# Tuning an antibody against ExbD/TolR

The target is the biopolymer transport protein ExbD/TolR from Microseira wollei, or possibly one domain of it. The site spans helices rich in charged side chains, a loop, and neighboring strands that offer hydrophobic surface.

Target sequence: MTVTIDSQGELAVNRESIGLEALEGAVQKLRKPDQELLIVLNADKAVNHGQVVQVMDKLRRIEGAKLAIATQKP

The starting binder is an antibody Fv: VH: QVQLQQSGAELVRPGTSVKVSCKASGYDSTNVFIEWIKQRPGQGLEWIGVIFIGAGITNYNEKFRVKATLTADKSSSTAYMQLSSLTSDDSAVYFCARGAFHYWGQGTLVTVSA VL: DIVMTQAAPSVPVTPGESVSISCRSSKSVVGSDGITYLFWFLQRPGQSPQVLIYRASTRKSGVPDRFSGSGSGTAFTLRISRVEAEDVGVYYCMQDGETPLTFGSGTRLEIK

All structures and binding effects here come from computation, not from measurement. Numbering runs sequentially along each chain. Binder residues carry a VH or VL label, and unlabeled residues belong to the target. At each step, a script makes replacements in the parent, the best design so far.

## Step 1: VL K60F

In this binder, VL K60F is not predicted to alter binding appreciably. Neither lysine nor phenylalanine makes a lasting contact with the target from this CDR-L2 position, so the parent stays.

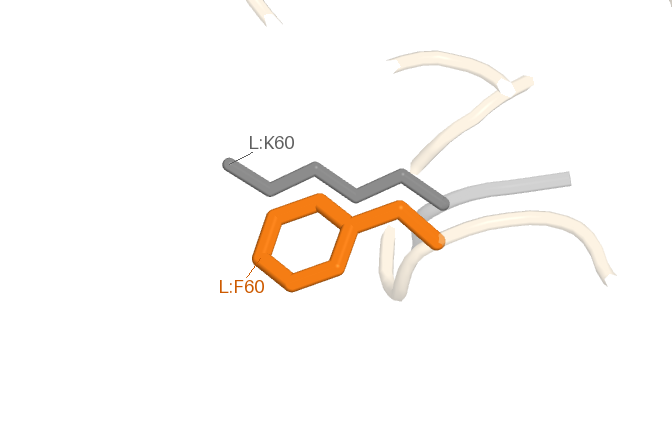
VL K60F, with the old side chain gray and the new one orange; target residues, blue in close-ups, are too distant to appear here. The close-ups each come from a single predicted structure, whose polar contacts are dashed; a bond that most other predictions lack is treated as absent in the text.

## Step 2: VH F33L

The predicted affinity of the VH F33L variant, set against the parent, comes out behind. The CDR-H1 phenylalanine rests against Met56, Arg60 and Leu67. Leucine may be too small to cover that patch, but the variant cannot be placed reliably enough to tell. Phenylalanine stays.

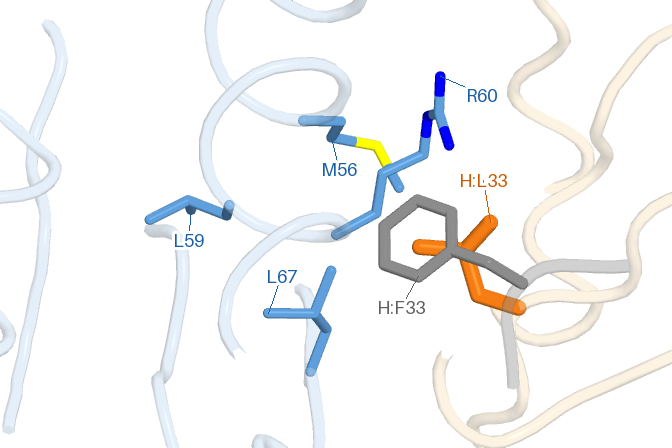
VH F33L beside target Met56, Leu59, Arg60 and Leu67.

## Step 3: VH F52L

Modeled affinity after VH F52L stands above that of the parent. In CDR-H2, phenylalanine touches Met56, Leu67 and Ile69, while leucine keeps only Ile69. VH Asp28 also loses its salt bridge to Lys66, though it escapes the like charge of Glu36.

In exchange, VH Asn31 meets Ala68, VH Phe33 reaches Leu59 and VH Ala100 meets Arg61. The smaller side chain may let the surrounding loops settle more snugly. This variant becomes the parent.

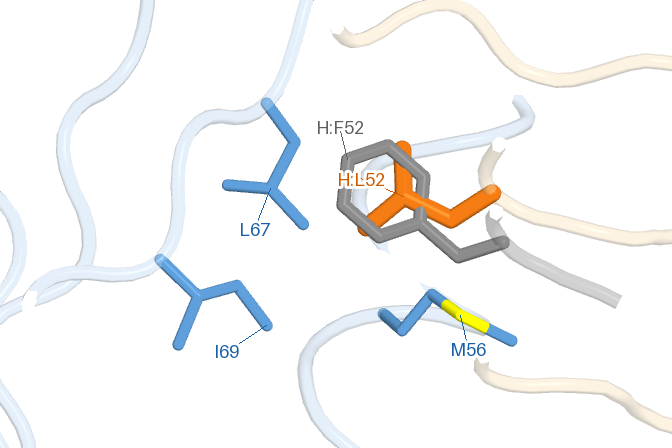
VH F52L beside target Met56, Leu67 and Ile69.

## Step 4: VH N31Y + VL L101P

This variant should bind the target more tightly than the parent, by prediction. In CDR-H1, VH Asn31 touches only Ala68, whereas tyrosine lies across Leu38, Lys66, Leu67 and Ala68, and its backbone hydrogen-bonds to that of Leu67. In CDR-L3, proline sits against Arg60, which leucine only grazes.

A broad ring plausibly suits the exposed strands, but either replacement could account for the gain. Both carry forward.

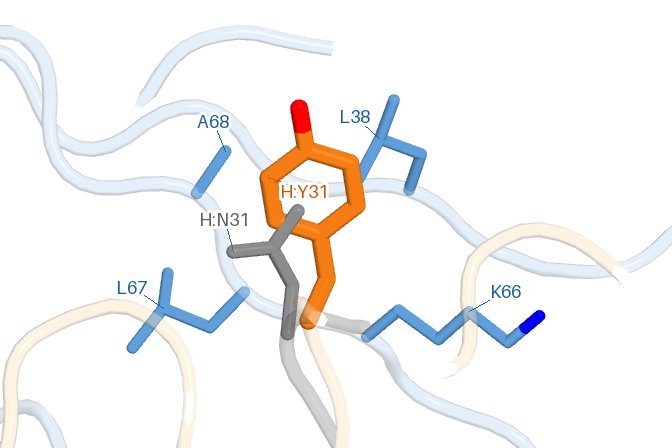
VH N31Y beside target Leu38, Lys66, Leu67 and Ala68.

## Step 5: VH Y27L

Computed affinity after VH Y27L is essentially unchanged. The CDR-H1 tyrosine only brushes Lys66. With leucine, a backbone hydrogen bond to Lys66 appears but brings no clear benefit, and the parent stays.

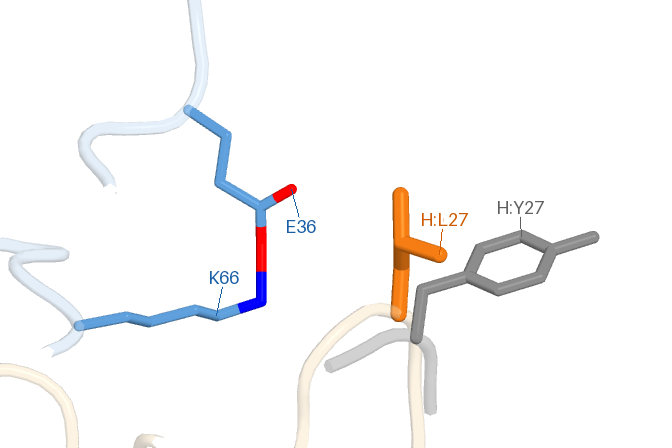
VH Y27L beside target Glu36 and Lys66.

## Step 6: VH E35K + VL Y54A

With VH E35K + VL Y54A, predicted affinity falls sharply. VH Glu35 in CDR-H1 forms a salt bridge with Arg60, and lysine leaves only a glancing contact between like charges. Alanine removes the framework tyrosine's contact with Glu63.

New contacts from VH Ala100 and VH His102 to Glu63 do not compensate. The charge reversal is a likely cause, though it is not tested alone. Both replacements are dropped.

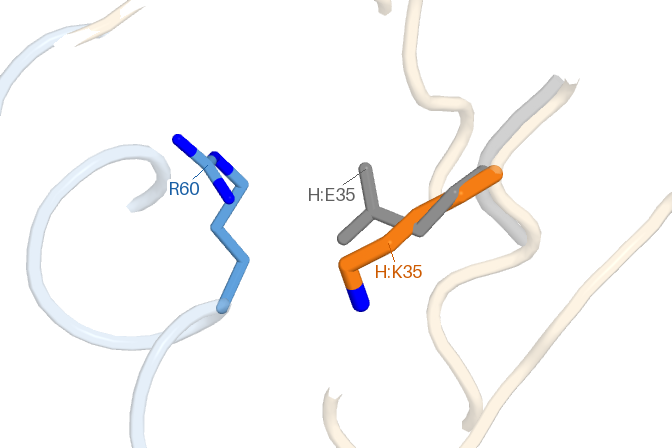
VH E35K beside target Arg60.

## Step 7: VH A100W + VL D96Y

In this binder, the pair greatly reduces predicted binding. In the parent, VH Ala100 of CDR-H3 nestles against Arg61, and VL Asp96 of CDR-L3 forms salt bridges with Arg60 and Arg61. Two large rings could crowd this spot while removing a useful charge, but the modeled complex is too uncertain to confirm it. Neither is kept.

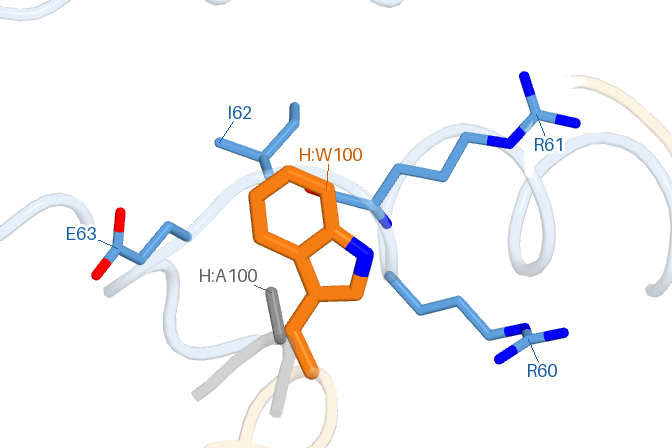
VH A100W beside target Arg60, Arg61, Ile62 and Glu63.

## Step 8: VH Y31N + VL D33N

Set against the parent, this variant's computed affinity comes out about even. Restoring VH Asn31 gives up Leu38 and Lys66 but retains the backbone bond with Leu67. In CDR-L1, VL Asn33 hydrogen-bonds to Glu24, where aspartate puts two negative charges together. A loss and a gain may cancel, or both may be small. The parent stays.

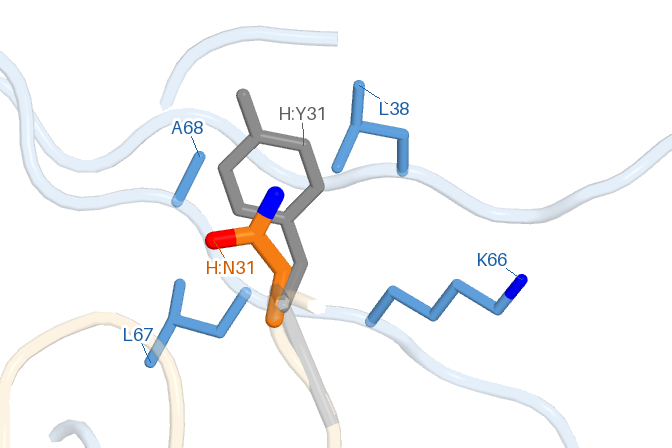
VH Y31N beside target Leu38, Lys66, Leu67 and Ala68.

## Step 9: VH N59R + VL D33K

Predicted affinity after these replacements stands roughly level with the parent's. VH Arg59 in CDR-H2 keeps asparagine's contact with Val53 and adds a salt bridge to Asp57, while VL Lys33 touches Ala22 instead of Glu24. The charges look better matched, so the contacts do not explain the flat result. Neither carries forward.

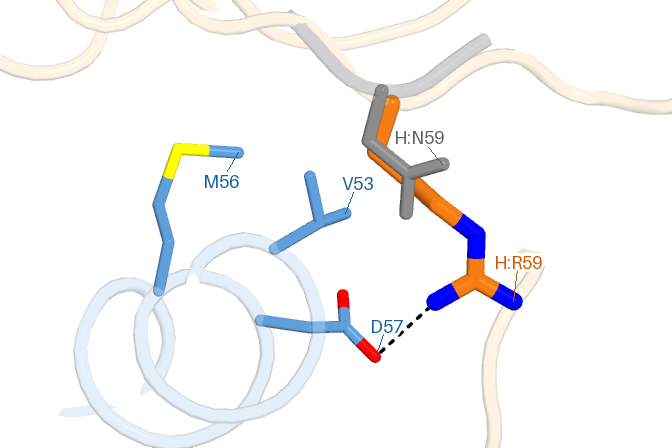
VH N59R beside target Val53, Met56 and Asp57.

## Step 10: VH I57L

The VH I57L variant is expected to bind about as well as the parent. The CDR-H2 isoleucine touches His49, Met56 and Ile69, and leucine retains only Met56, suggesting that the other contacts add little. Isoleucine stays.

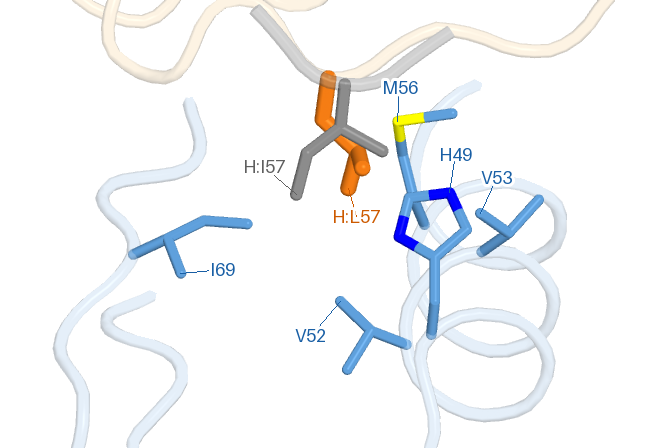
VH I57L beside target His49, Val53, Met56 and Ile69.

## Step 11: VH A55I + VH A100V

Modeled affinity after this pair is much reduced. VH Ile55 in CDR-H2 touches Ile69, as alanine does, and VH Val100 keeps Arg61 while adding Glu63. However, VH Leu52 and VH Ile57 both lose Ile69, and VH Val32 loses Lys66. Extra bulk at either position may push the neighbors off the target. Both alanines stay.

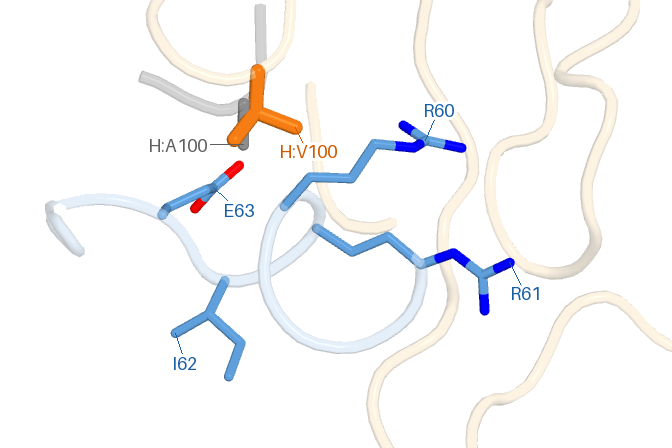
VH A100V beside target Arg60, Arg61, Ile62 and Glu63.

## Step 12: VL D96G

With VL D96G, predicted affinity falls. Glycine forfeits the salt bridges to Arg60 and Arg61 and the backbone hydrogen bond to Arg61. Packing also loosens between VH Phe33 and Leu59, VL Thr99 and Asp57, and VL Pro101 and Arg60. This lone replacement suggests that the aspartate anchors its surroundings, and the parent keeps it.

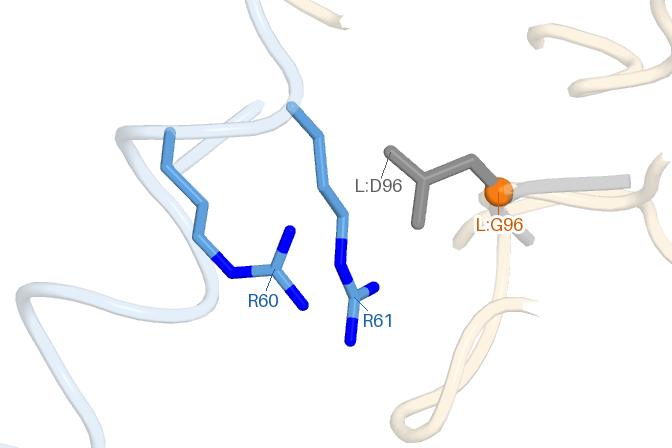
VL D96G beside target Arg60 and Arg61.

## Step 13: VL R55K

In this binder, VL R55K makes little difference to computed binding. The CDR-L2 arginine forms a salt bridge with Glu63 but also lies near the positive Arg31. Lysine holds no stable contact, perhaps shedding attraction and repulsion together. The parent stays.

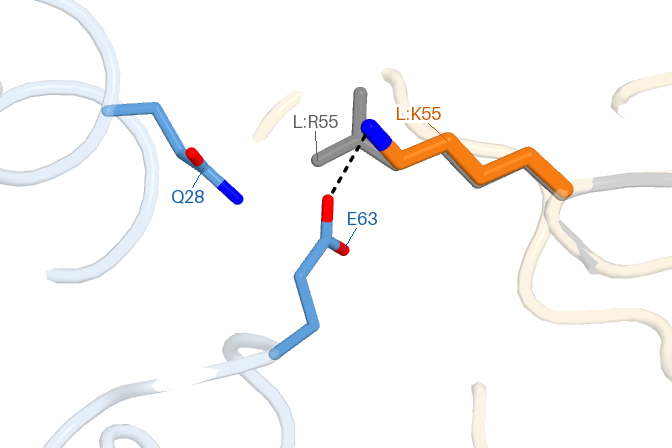
VL R55K beside target Gln28 and Glu63.

## Step 14: VH I57L + VL D33N

This variant's predicted affinity comes out about even with the parent's. VH Leu57 touches Val53 and Met56, giving up His49 and Ile69. VL Asn33 removes the like charge beside Glu24 but only skims that residue and Gly25. Since VH I57L alone is neutral, removing the charge seems to offer little. Neither is kept.

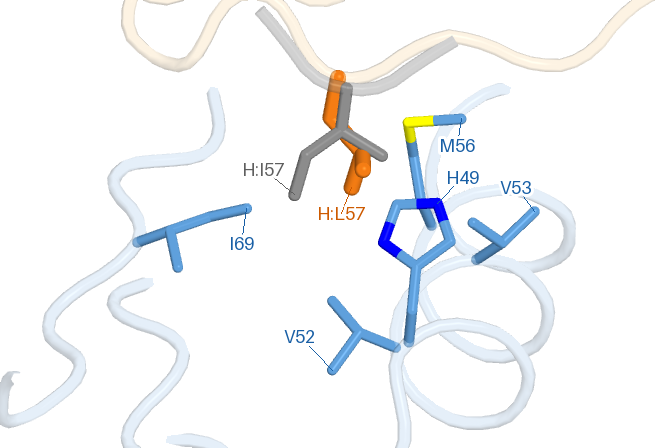
VH I57L beside target His49, Val53, Met56 and Ile69.

## Step 15: VH F33H + VL G97K

Modeled affinity after this pair stands far below the parent's. Histidine keeps Arg60 and hydrogen-bonds to its backbone, but loses phenylalanine's contacts with Met56, Leu59 and Leu67. In CDR-L3, lysine makes a backbone hydrogen bond to Arg61, which glycine hardly reaches.

Lost hydrophobic coverage would agree with step 2, although a positive charge near the target's arginines may also hurt. Both are dropped.

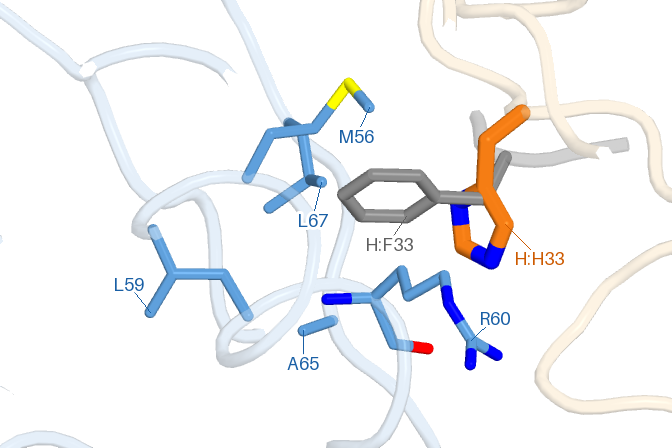
VH F33H beside target Met56, Leu59, Arg60 and Leu67.

## Step 16: VH G54S + VL D33S

This variant is expected to bind more tightly than the parent. VH Ser54 in CDR-H2 lightly brushes Leu67, where glycine makes no lasting contact. VL Ser33 stays against Glu24 without aspartate's negative charge, and VL Tyr37 now leans on Glu24 too.

Steps 8, 9 and 14 also remove that charge and gain that tyrosine contact, with no net benefit. Serine's small size or an effect on CDR-H2 may matter, but the contacts do not settle it. Both replacements carry forward.

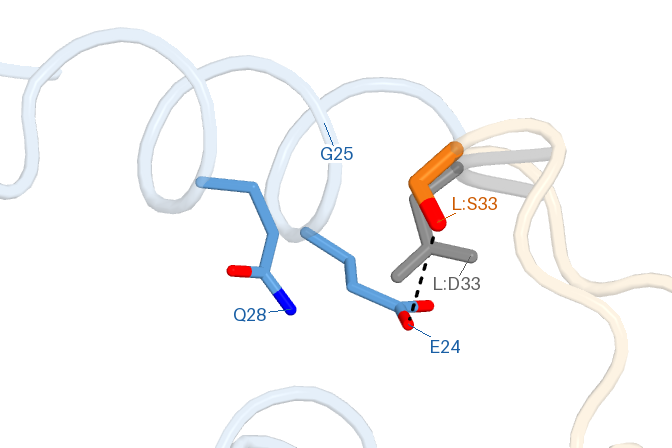
VL D33S beside target Glu24, Gly25 and Gln28.

## Step 17: VL E98Q

With VL E98Q, predicted affinity stays about where it was. Glutamate and glutamine both just graze Arg61 from CDR-L3, so this charge appears dispensable. The parent stays.

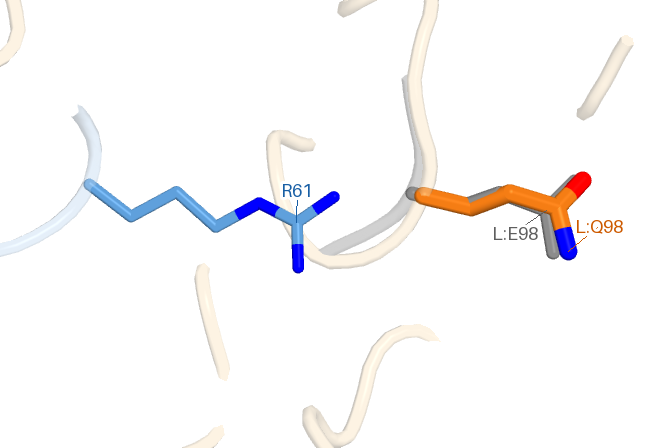
VL E98Q beside target Arg61.

## The final design

The best design comes from step 16 and carries VH N31Y + F52L + G54S and VL D33S + L101P. It is predicted to bind far better than the start, and its interface is modeled with confidence.

Final sequence: VH: QVQLQQSGAELVRPGTSVKVSCKASGYDSTYVFIEWIKQRPGQGLEWIGVILISAGITNYNEKFRVKATLTADKSSSTAYMQLSSLTSDDSAVYFCARGAFHYWGQGTLVTVSA VL: DIVMTQAAPSVPVTPGESVSISCRSSKSVVGSSGITYLFWFLQRPGQSPQVLIYRASTRKSGVPDRFSGSGSGTAFTLRISRVEAEDVGVYYCMQDGETPPTFGSGTRLEIK

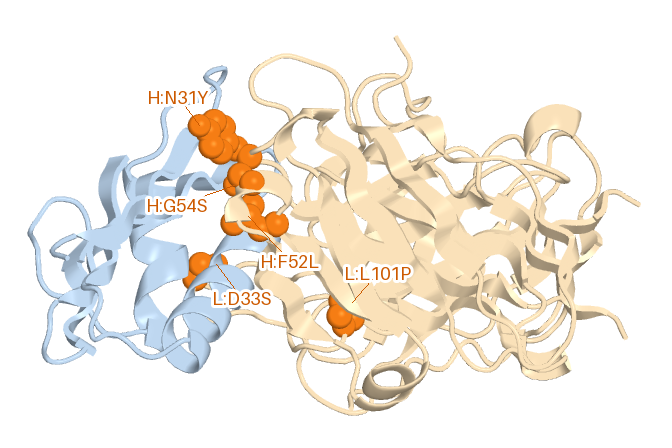
The final complex, with the target pale blue, the binder pale orange and the side chains that differ from the start as orange spheres.

## What this target wants

The predictions favor acidic side chains that pair directly with the target's arginines: VH Glu35 with Arg60, and VL Asp96 with Arg60 and Arg61. Next to them, they favor phenylalanine at VH 33, whose nonpolar ring covers Met56, Leu59 and Leu67.

Along the strands, leucine is preferred to phenylalanine at VH 52. The best design also has VH Tyr31 spread over the strands, VL Pro101 against Arg60, and serines at VH 54 and VL 33, though their predicted gains are seen only in pairs. Peripheral charge changes, such as those at VL 55 and VL 98, count for little.

The predictions argue against replacing VH Phe33 or VL Asp96. Paired replacements also warn against adding positive charge near Arg60 and Arg61, and against enlarging VH Ala55 or VH Ala100, where the interface appears to have little room to spare.